Biochemist: The target is bacterial chorismate lyase: MTATFTPTNNLTLPTGWHRLTPIWQGGEEVIQQGLPHAQLAPAWQLLLLGDGSPTRHLQLLTGEPTEVDVIDMSLVGMDLDGAPDLIKAVPGPRLRRQVWLRTASGQRLAYATSWWEASHVDEYLQNRSLPIWASLARLRTELYRDVQGIYYGYSDGLESGFDEEGPFWGRHYLFWHHGQPLTLIYEVFSPYLTKYLGAMQLLQQGGEQEVEGEANSLEPPEASKNQEVFNFNEP

The starting nanobody, numbered sequentially along its chain, is: QLQLVESGGGLVQAGGSLRLSCTASGSGLDMGWFRQGPGKEREFVAYILAKNGDTYYADSVKGRFTISRDNAKNTLYLQMNSLKSEDTAVYYCAALRSKSEKAFVWGKGTRVTVSS

Structural biologist: All the structures and effects we discuss are computed predictions, plausible but untested by experiment.

Biochemist: The first mutant changes the binder's arginine 97 and alanine 103 to asparagine. Arg97 grazes target Met73, while Ala103 rests against it and makes a backbone hydrogen bond to target Asp122. Is binding impaired?

Structural biologist: Yes, predicted binding is severely impaired, and no reliable pose emerges. Asparagine may be too large or polar for the spot beside Met73, though either mutation could be responsible.

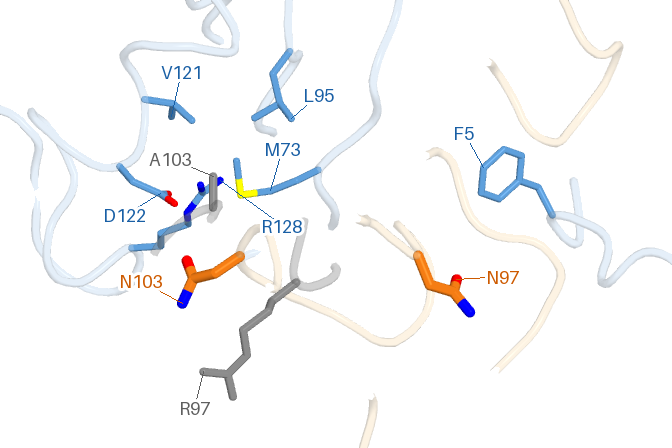
Arginine 97 and alanine 103 to asparagine near target Met73 and Asp122, with old side chains gray, new ones orange and target residues blue. These views use one predicted model apiece and draw its polar contacts as dashes; the text goes by what most predictions agree on, which may be fewer bonds.

Biochemist: Back on the starting sequence, binder Ser98 shares a backbone hydrogen bond with target Met73. Does serine 98 to lysine favour or disfavour binding?

Structural biologist: It favours predicted binding, and this becomes the parent sequence. The backbone bond persists with no new contact to explain the gain, although the positive lysine may suit nearby target Asp72.

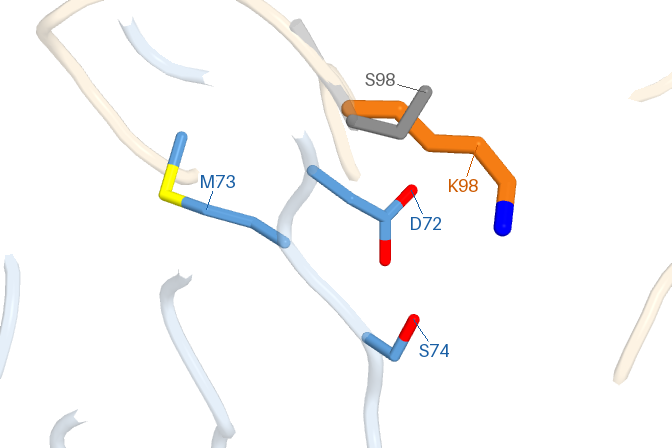
Serine 98 to lysine beside target Asp72, Met73 and Ser74.

Biochemist: Take lysine 99 to isoleucine, alanine 103 to valine and phenylalanine 104 to arginine. Lys99 brushes target Val70 and Ile71, Ala103 meets Met73, and Phe104 lies against Leu75, Leu95 and Val121. Is binding preserved?

Structural biologist: No, it's predicted to be greatly reduced, with no dependable placement. Putting a charge into that hydrophobic patch is probably costly, and valine may crowd Met73.

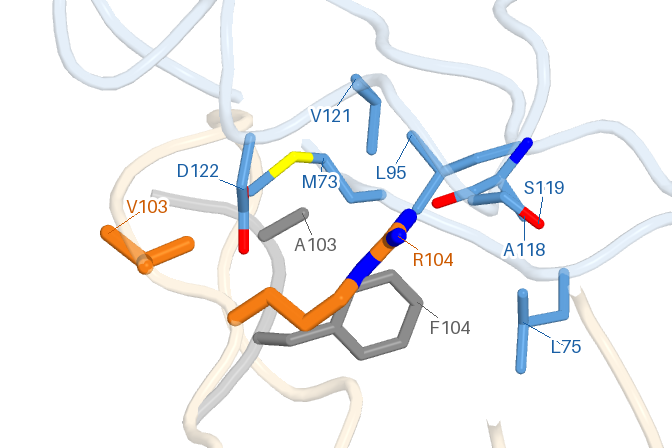
Phenylalanine 104 to arginine and alanine 103 to valine, overlaid on the parent pose near target Met73, Leu95 and Val121.

Biochemist: Is binding impaired by lysine 98 to histidine, lysine 102 to tyrosine and phenylalanine 104 to aspartate? The old residues contact target Met73, Gln126 and that hydrophobic patch, respectively.

Structural biologist: Yes, heavily, in the prediction, and the pose is uncertain. Aspartate seems a poor substitute for a ring among nonpolar side chains, but its effect isn't isolated.

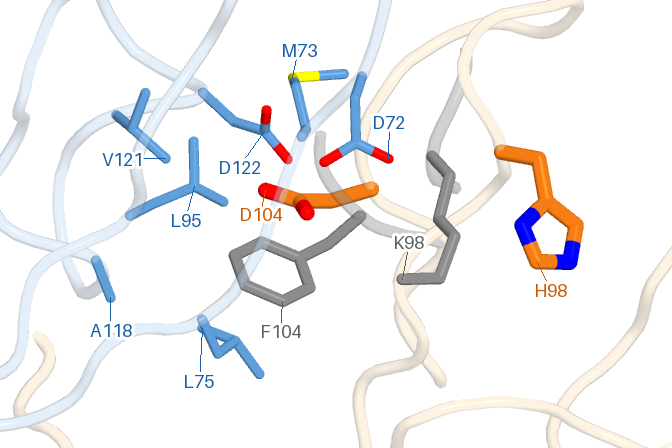
Phenylalanine 104 to aspartate and lysine 98 to histidine, overlaid on the parent pose near target Asp72, Leu75 and Leu95.

Biochemist: Consider aspartate 30 to valine, leucine 96 to methionine and lysine 98 to histidine. Asp30 skims target Leu75, Leu96 lies along Met73, Ser74 and Leu75, and Lys98 bonds to Met73. Do these favour binding?

Structural biologist: They strongly disfavour modelled binding, leaving no convincing pose. Methionine may fit that target strand less well than branched leucine, or losing lysine's charge may matter.

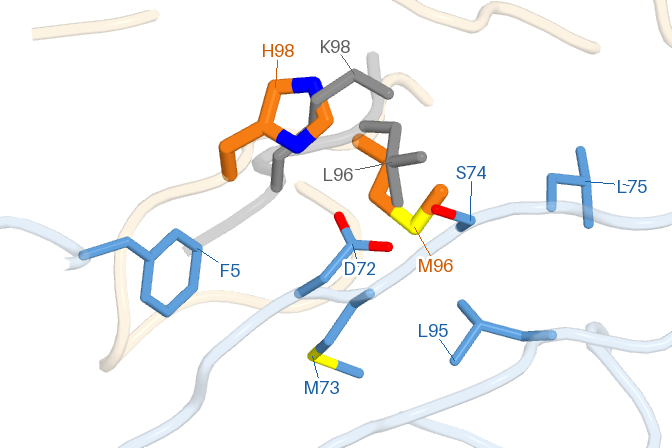
Leucine 96 to methionine and lysine 98 to histidine along target Asp72 to Leu75.

Biochemist: Is binding preserved with leucine 29 to tyrosine and lysine 102 to serine? Leu29 has no consistent target contact, and Lys102 leans on target Gln126.

Structural biologist: Preserved and improved, by prediction, so both join the parent sequence. Tyr29 makes no consistent contact either, and Ser102 only grazes target Met73, Asp122, Leu125 and Arg128. Removing a positive charge near Arg128 might help, but the contacts offer no clear explanation.

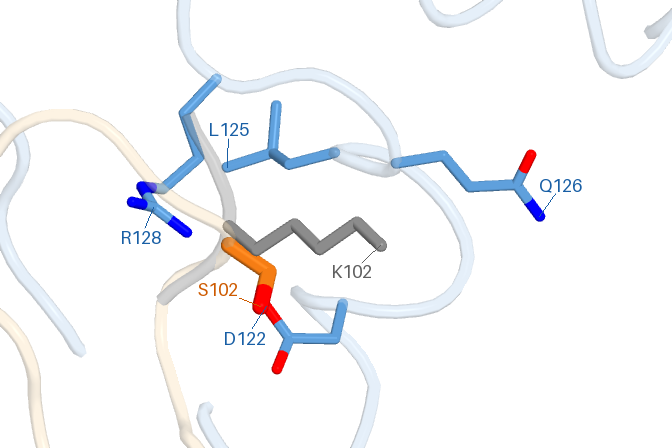
Lysine 102 to serine near target Asp122, Gln126 and Arg128.

Biochemist: Is binding impaired by leucine 96 to tyrosine alone? Leu96 still lies along target Met73 to Leu75.

Structural biologist: Yes, it's expected to be badly impaired, and the nanobody has no trustworthy placement. The space against that strand probably cannot take a bulky, rigid ring.

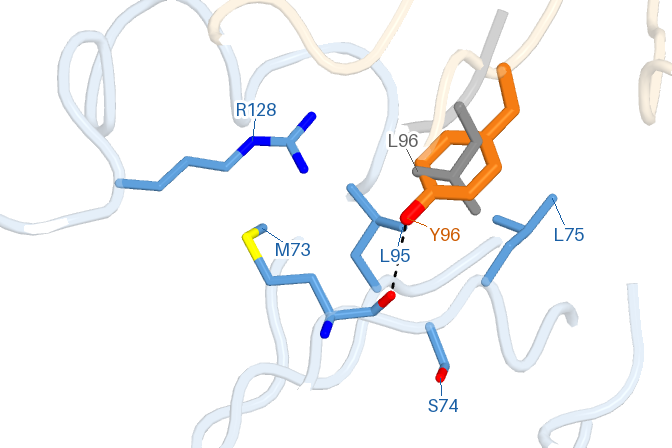
Leucine 96 to tyrosine beside target Met73, Ser74 and Leu75.

Biochemist: Comment on leucine 49 to tyrosine, arginine 97 to methionine and serine 102 to threonine. Leu49 sits against target Leu75, while Arg97 and Ser102 make only glancing contacts, including with Met73.

Structural biologist: Together they favour predicted binding, and all enter the parent sequence. Tyr49 keeps the Leu75 contact and adds a hydrogen bond to its backbone, Thr102 meets target Gln126, and Met97 still just brushes Met73. Binder Tyr56 gains target Gly77, while binder Leu96 and Phe104 lose Ser74 and Leu95, respectively. Tyrosine's ability to both pack and hydrogen-bond may help, but the credit can't be divided.

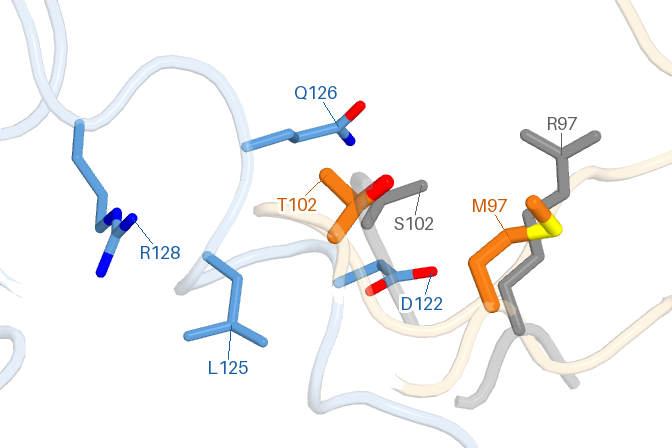
Serine 102 to threonine and arginine 97 to methionine, with target Leu125, Gln126 and Arg128.

Biochemist: Binder Thr102 now touches target Gln126, and Phe104 has a backbone bond to target Asp122. Is binding preserved with threonine 102 to asparagine and phenylalanine 104 to tyrosine?

Structural biologist: No, computed binding falls sharply, and the nanobody sits differently. Asn102 hydrogen-bonds to target Asp81, and Tyr104 lies on target Ser74 and Leu75. Perhaps the original arrangement cannot accommodate the added hydroxyl or amide.

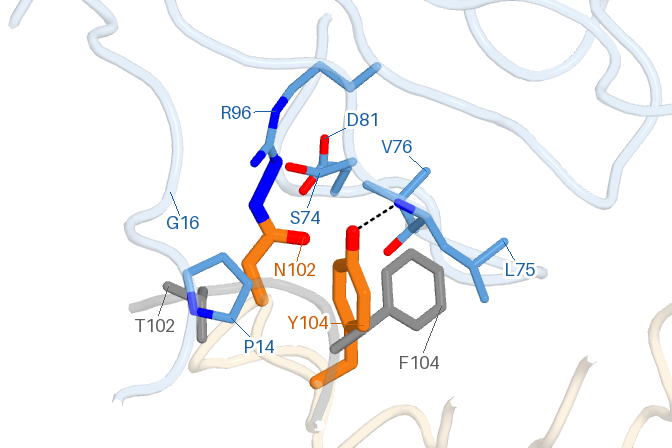
Threonine 102 to asparagine and phenylalanine 104 to tyrosine near target Ser74, Leu75 and Asp81, with the parent overlaid on the new pose.

Biochemist: Is binding impaired by lysine 98 to leucine and glutamate 101 to arginine? In this parent, Lys98 forms a salt bridge with target Asp72 besides its Met73 bond, and Glu101 grazes target Leu125.

Structural biologist: No, predicted binding is about the same, and the parent stays. Leu98 trades both polar links for packing against Asp72 and Met73, and Arg101 skims target Leu125, Gln126 and Ser129. Binder Leu96 and Phe104 pick up target Leu95, and Thr102 meets target Asp122, so extra packing may offset the losses.

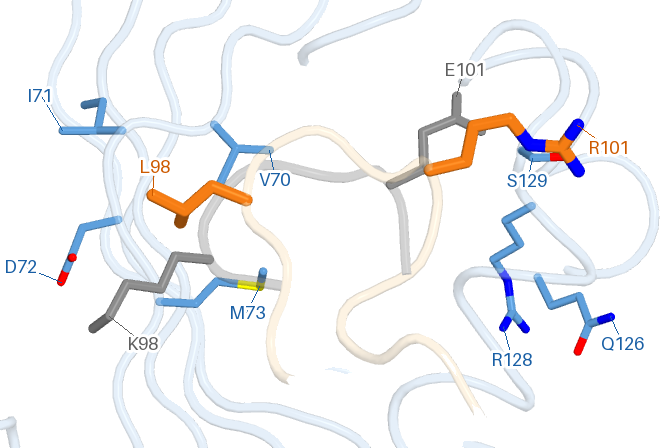
Lysine 98 to leucine and glutamate 101 to arginine near target Asp72, Met73 and Gln126.

Biochemist: Do tyrosine 56 to tryptophan, lysine 99 to leucine and glutamate 101 to aspartate favour or disfavour binding? Tyr56 rests on target Gly77 and Pro93, Lys99 brushes Val70 and Ile71, and Glu101 grazes Leu125.

Structural biologist: They strongly disfavour it in the model. Trp56 contacts target Met78 and Pro93, Leu99 keeps the same light contacts, and Asp101 forms a salt bridge with the target's Arg97 while touching its Arg128 and Ser129. Despite some added packing elsewhere, binder Ala103 loses target Met73. That loss might matter, but the contacts don't readily explain so large a drop.

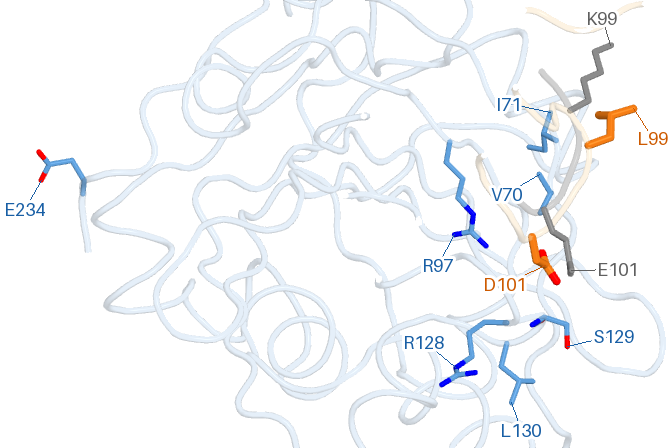
Glutamate 101 to aspartate and lysine 99 to leucine near target Val70, Ile71 and Arg97.

Biochemist: Is binding preserved with lysine 98 to serine, glutamate 101 to aspartate and threonine 102 to serine? On the target, Lys98 holds Asp72 and Met73, Glu101 skims Leu125, and Thr102 touches Gln126.

Structural biologist: Yes, essentially preserved in the prediction, so the parent is unchanged. Ser98 keeps the backbone bond without the salt bridge, and Ser102 keeps Gln126. Asp101 pairs with target Arg128 and touches Pro235, while binder Lys99 bonds to the target's Ile71 backbone. One salt bridge may compensate for the other.

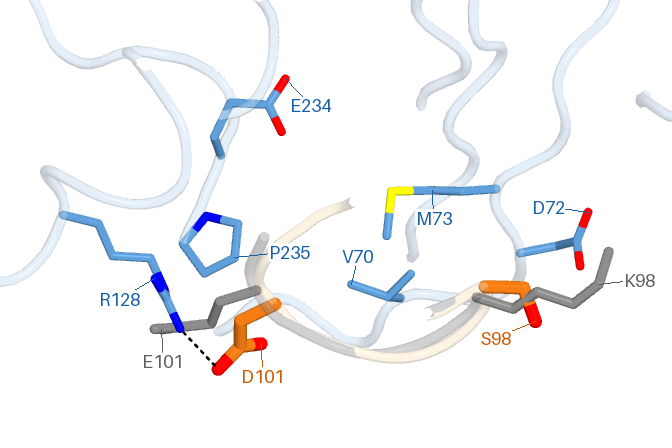
Glutamate 101 to aspartate and lysine 98 to serine near target Asp72, Arg128 and Pro235.

Biochemist: Is binding impaired by alanine 103 to arginine? Ala103 still sits against target Met73, with its backbone bonded to Asp122.

Structural biologist: Yes, predicted binding is drastically impaired, with no credible pose. Although Asp122 offers an opposite charge, there is probably too little room for arginine.

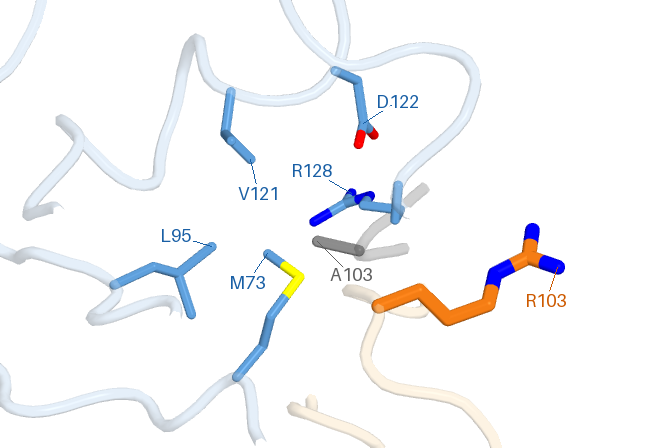
Alanine 103 to arginine among target Met73, Leu95 and Asp122.

Biochemist: Do methionine 97 to phenylalanine and alanine 103 to tyrosine favour binding? Met97 only grazes target Met73, whereas Ala103 nestles against it.

Structural biologist: They're expected to disfavour it greatly, and no pose is reliable. Crowding at position 103 would fit every replacement there, although Phe97 may contribute.

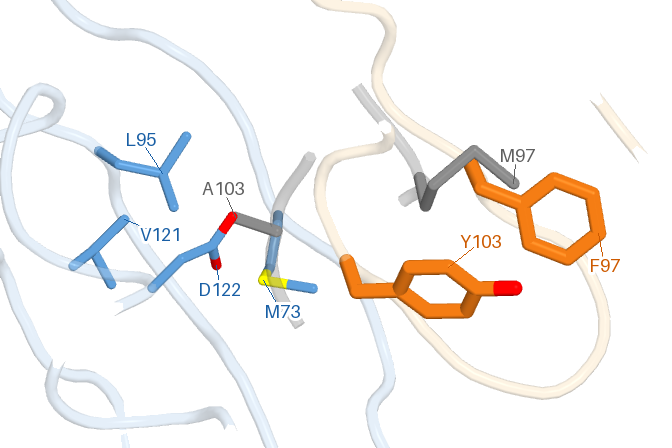
Alanine 103 to tyrosine and methionine 97 to phenylalanine, overlaid on the parent pose near target Met73 and Asp122.

Biochemist: Which sequence comes out best overall?

Structural biologist: The one carrying Tyr29, Tyr49, Met97, Lys98 and Thr102, which has a confidently modelled interface and is predicted to bind far better than the start: QLQLVESGGGLVQAGGSLRLSCTASGSGYDMGWFRQGPGKEREFVAYIYAKNGDTYYADSVKGRFTISRDNAKNTLYLQMNSLKSEDTAVYYCAALMKKSETAFVWGKGTRVTVSS

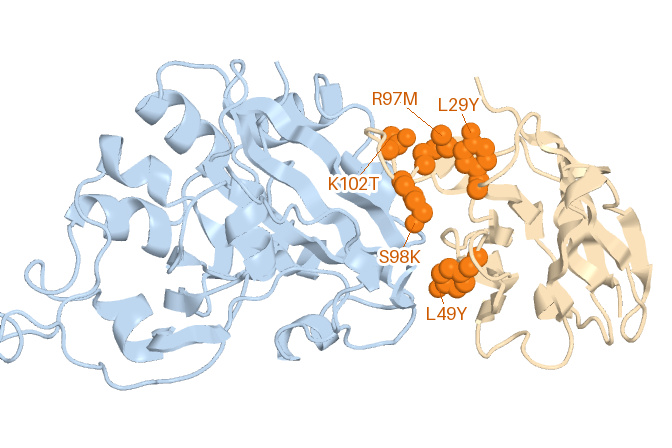
The whole final complex, with the target pale blue, the binder pale orange and side chains that differ from the start as orange spheres.

Biochemist: What does this target want from a binder?

Structural biologist: The predictions favour a binder that follows the target strand from Asp72 to Gly77. Binder Leu96 and Ala103 lie against Met73, and Lys98 bonds to its backbone and pairs with Asp72, though leucine or serine can serve at 98 alongside other mutations. Binder Phe44, Tyr47, Tyr49 and Tyr56 supply aromatic cover for target Leu75, Gly77 and Pro93.

Nearby, target Asp122 takes hydrogen bonds from binder Trp106 and the backbones of Ala103 and Phe104. Binder Phe34 and Glu41 meet the target's Ala118 to His120 loop, and a small hydroxyl-bearing residue at 102 appears to suit target Gln126.

The predictions favour keeping alanine at 103, leucine at 96 and, less certainly, phenylalanine at 104, which never changes alone. They argue against charged or more polar residues at 104 and, most clearly, against added bulk at 96 or 103.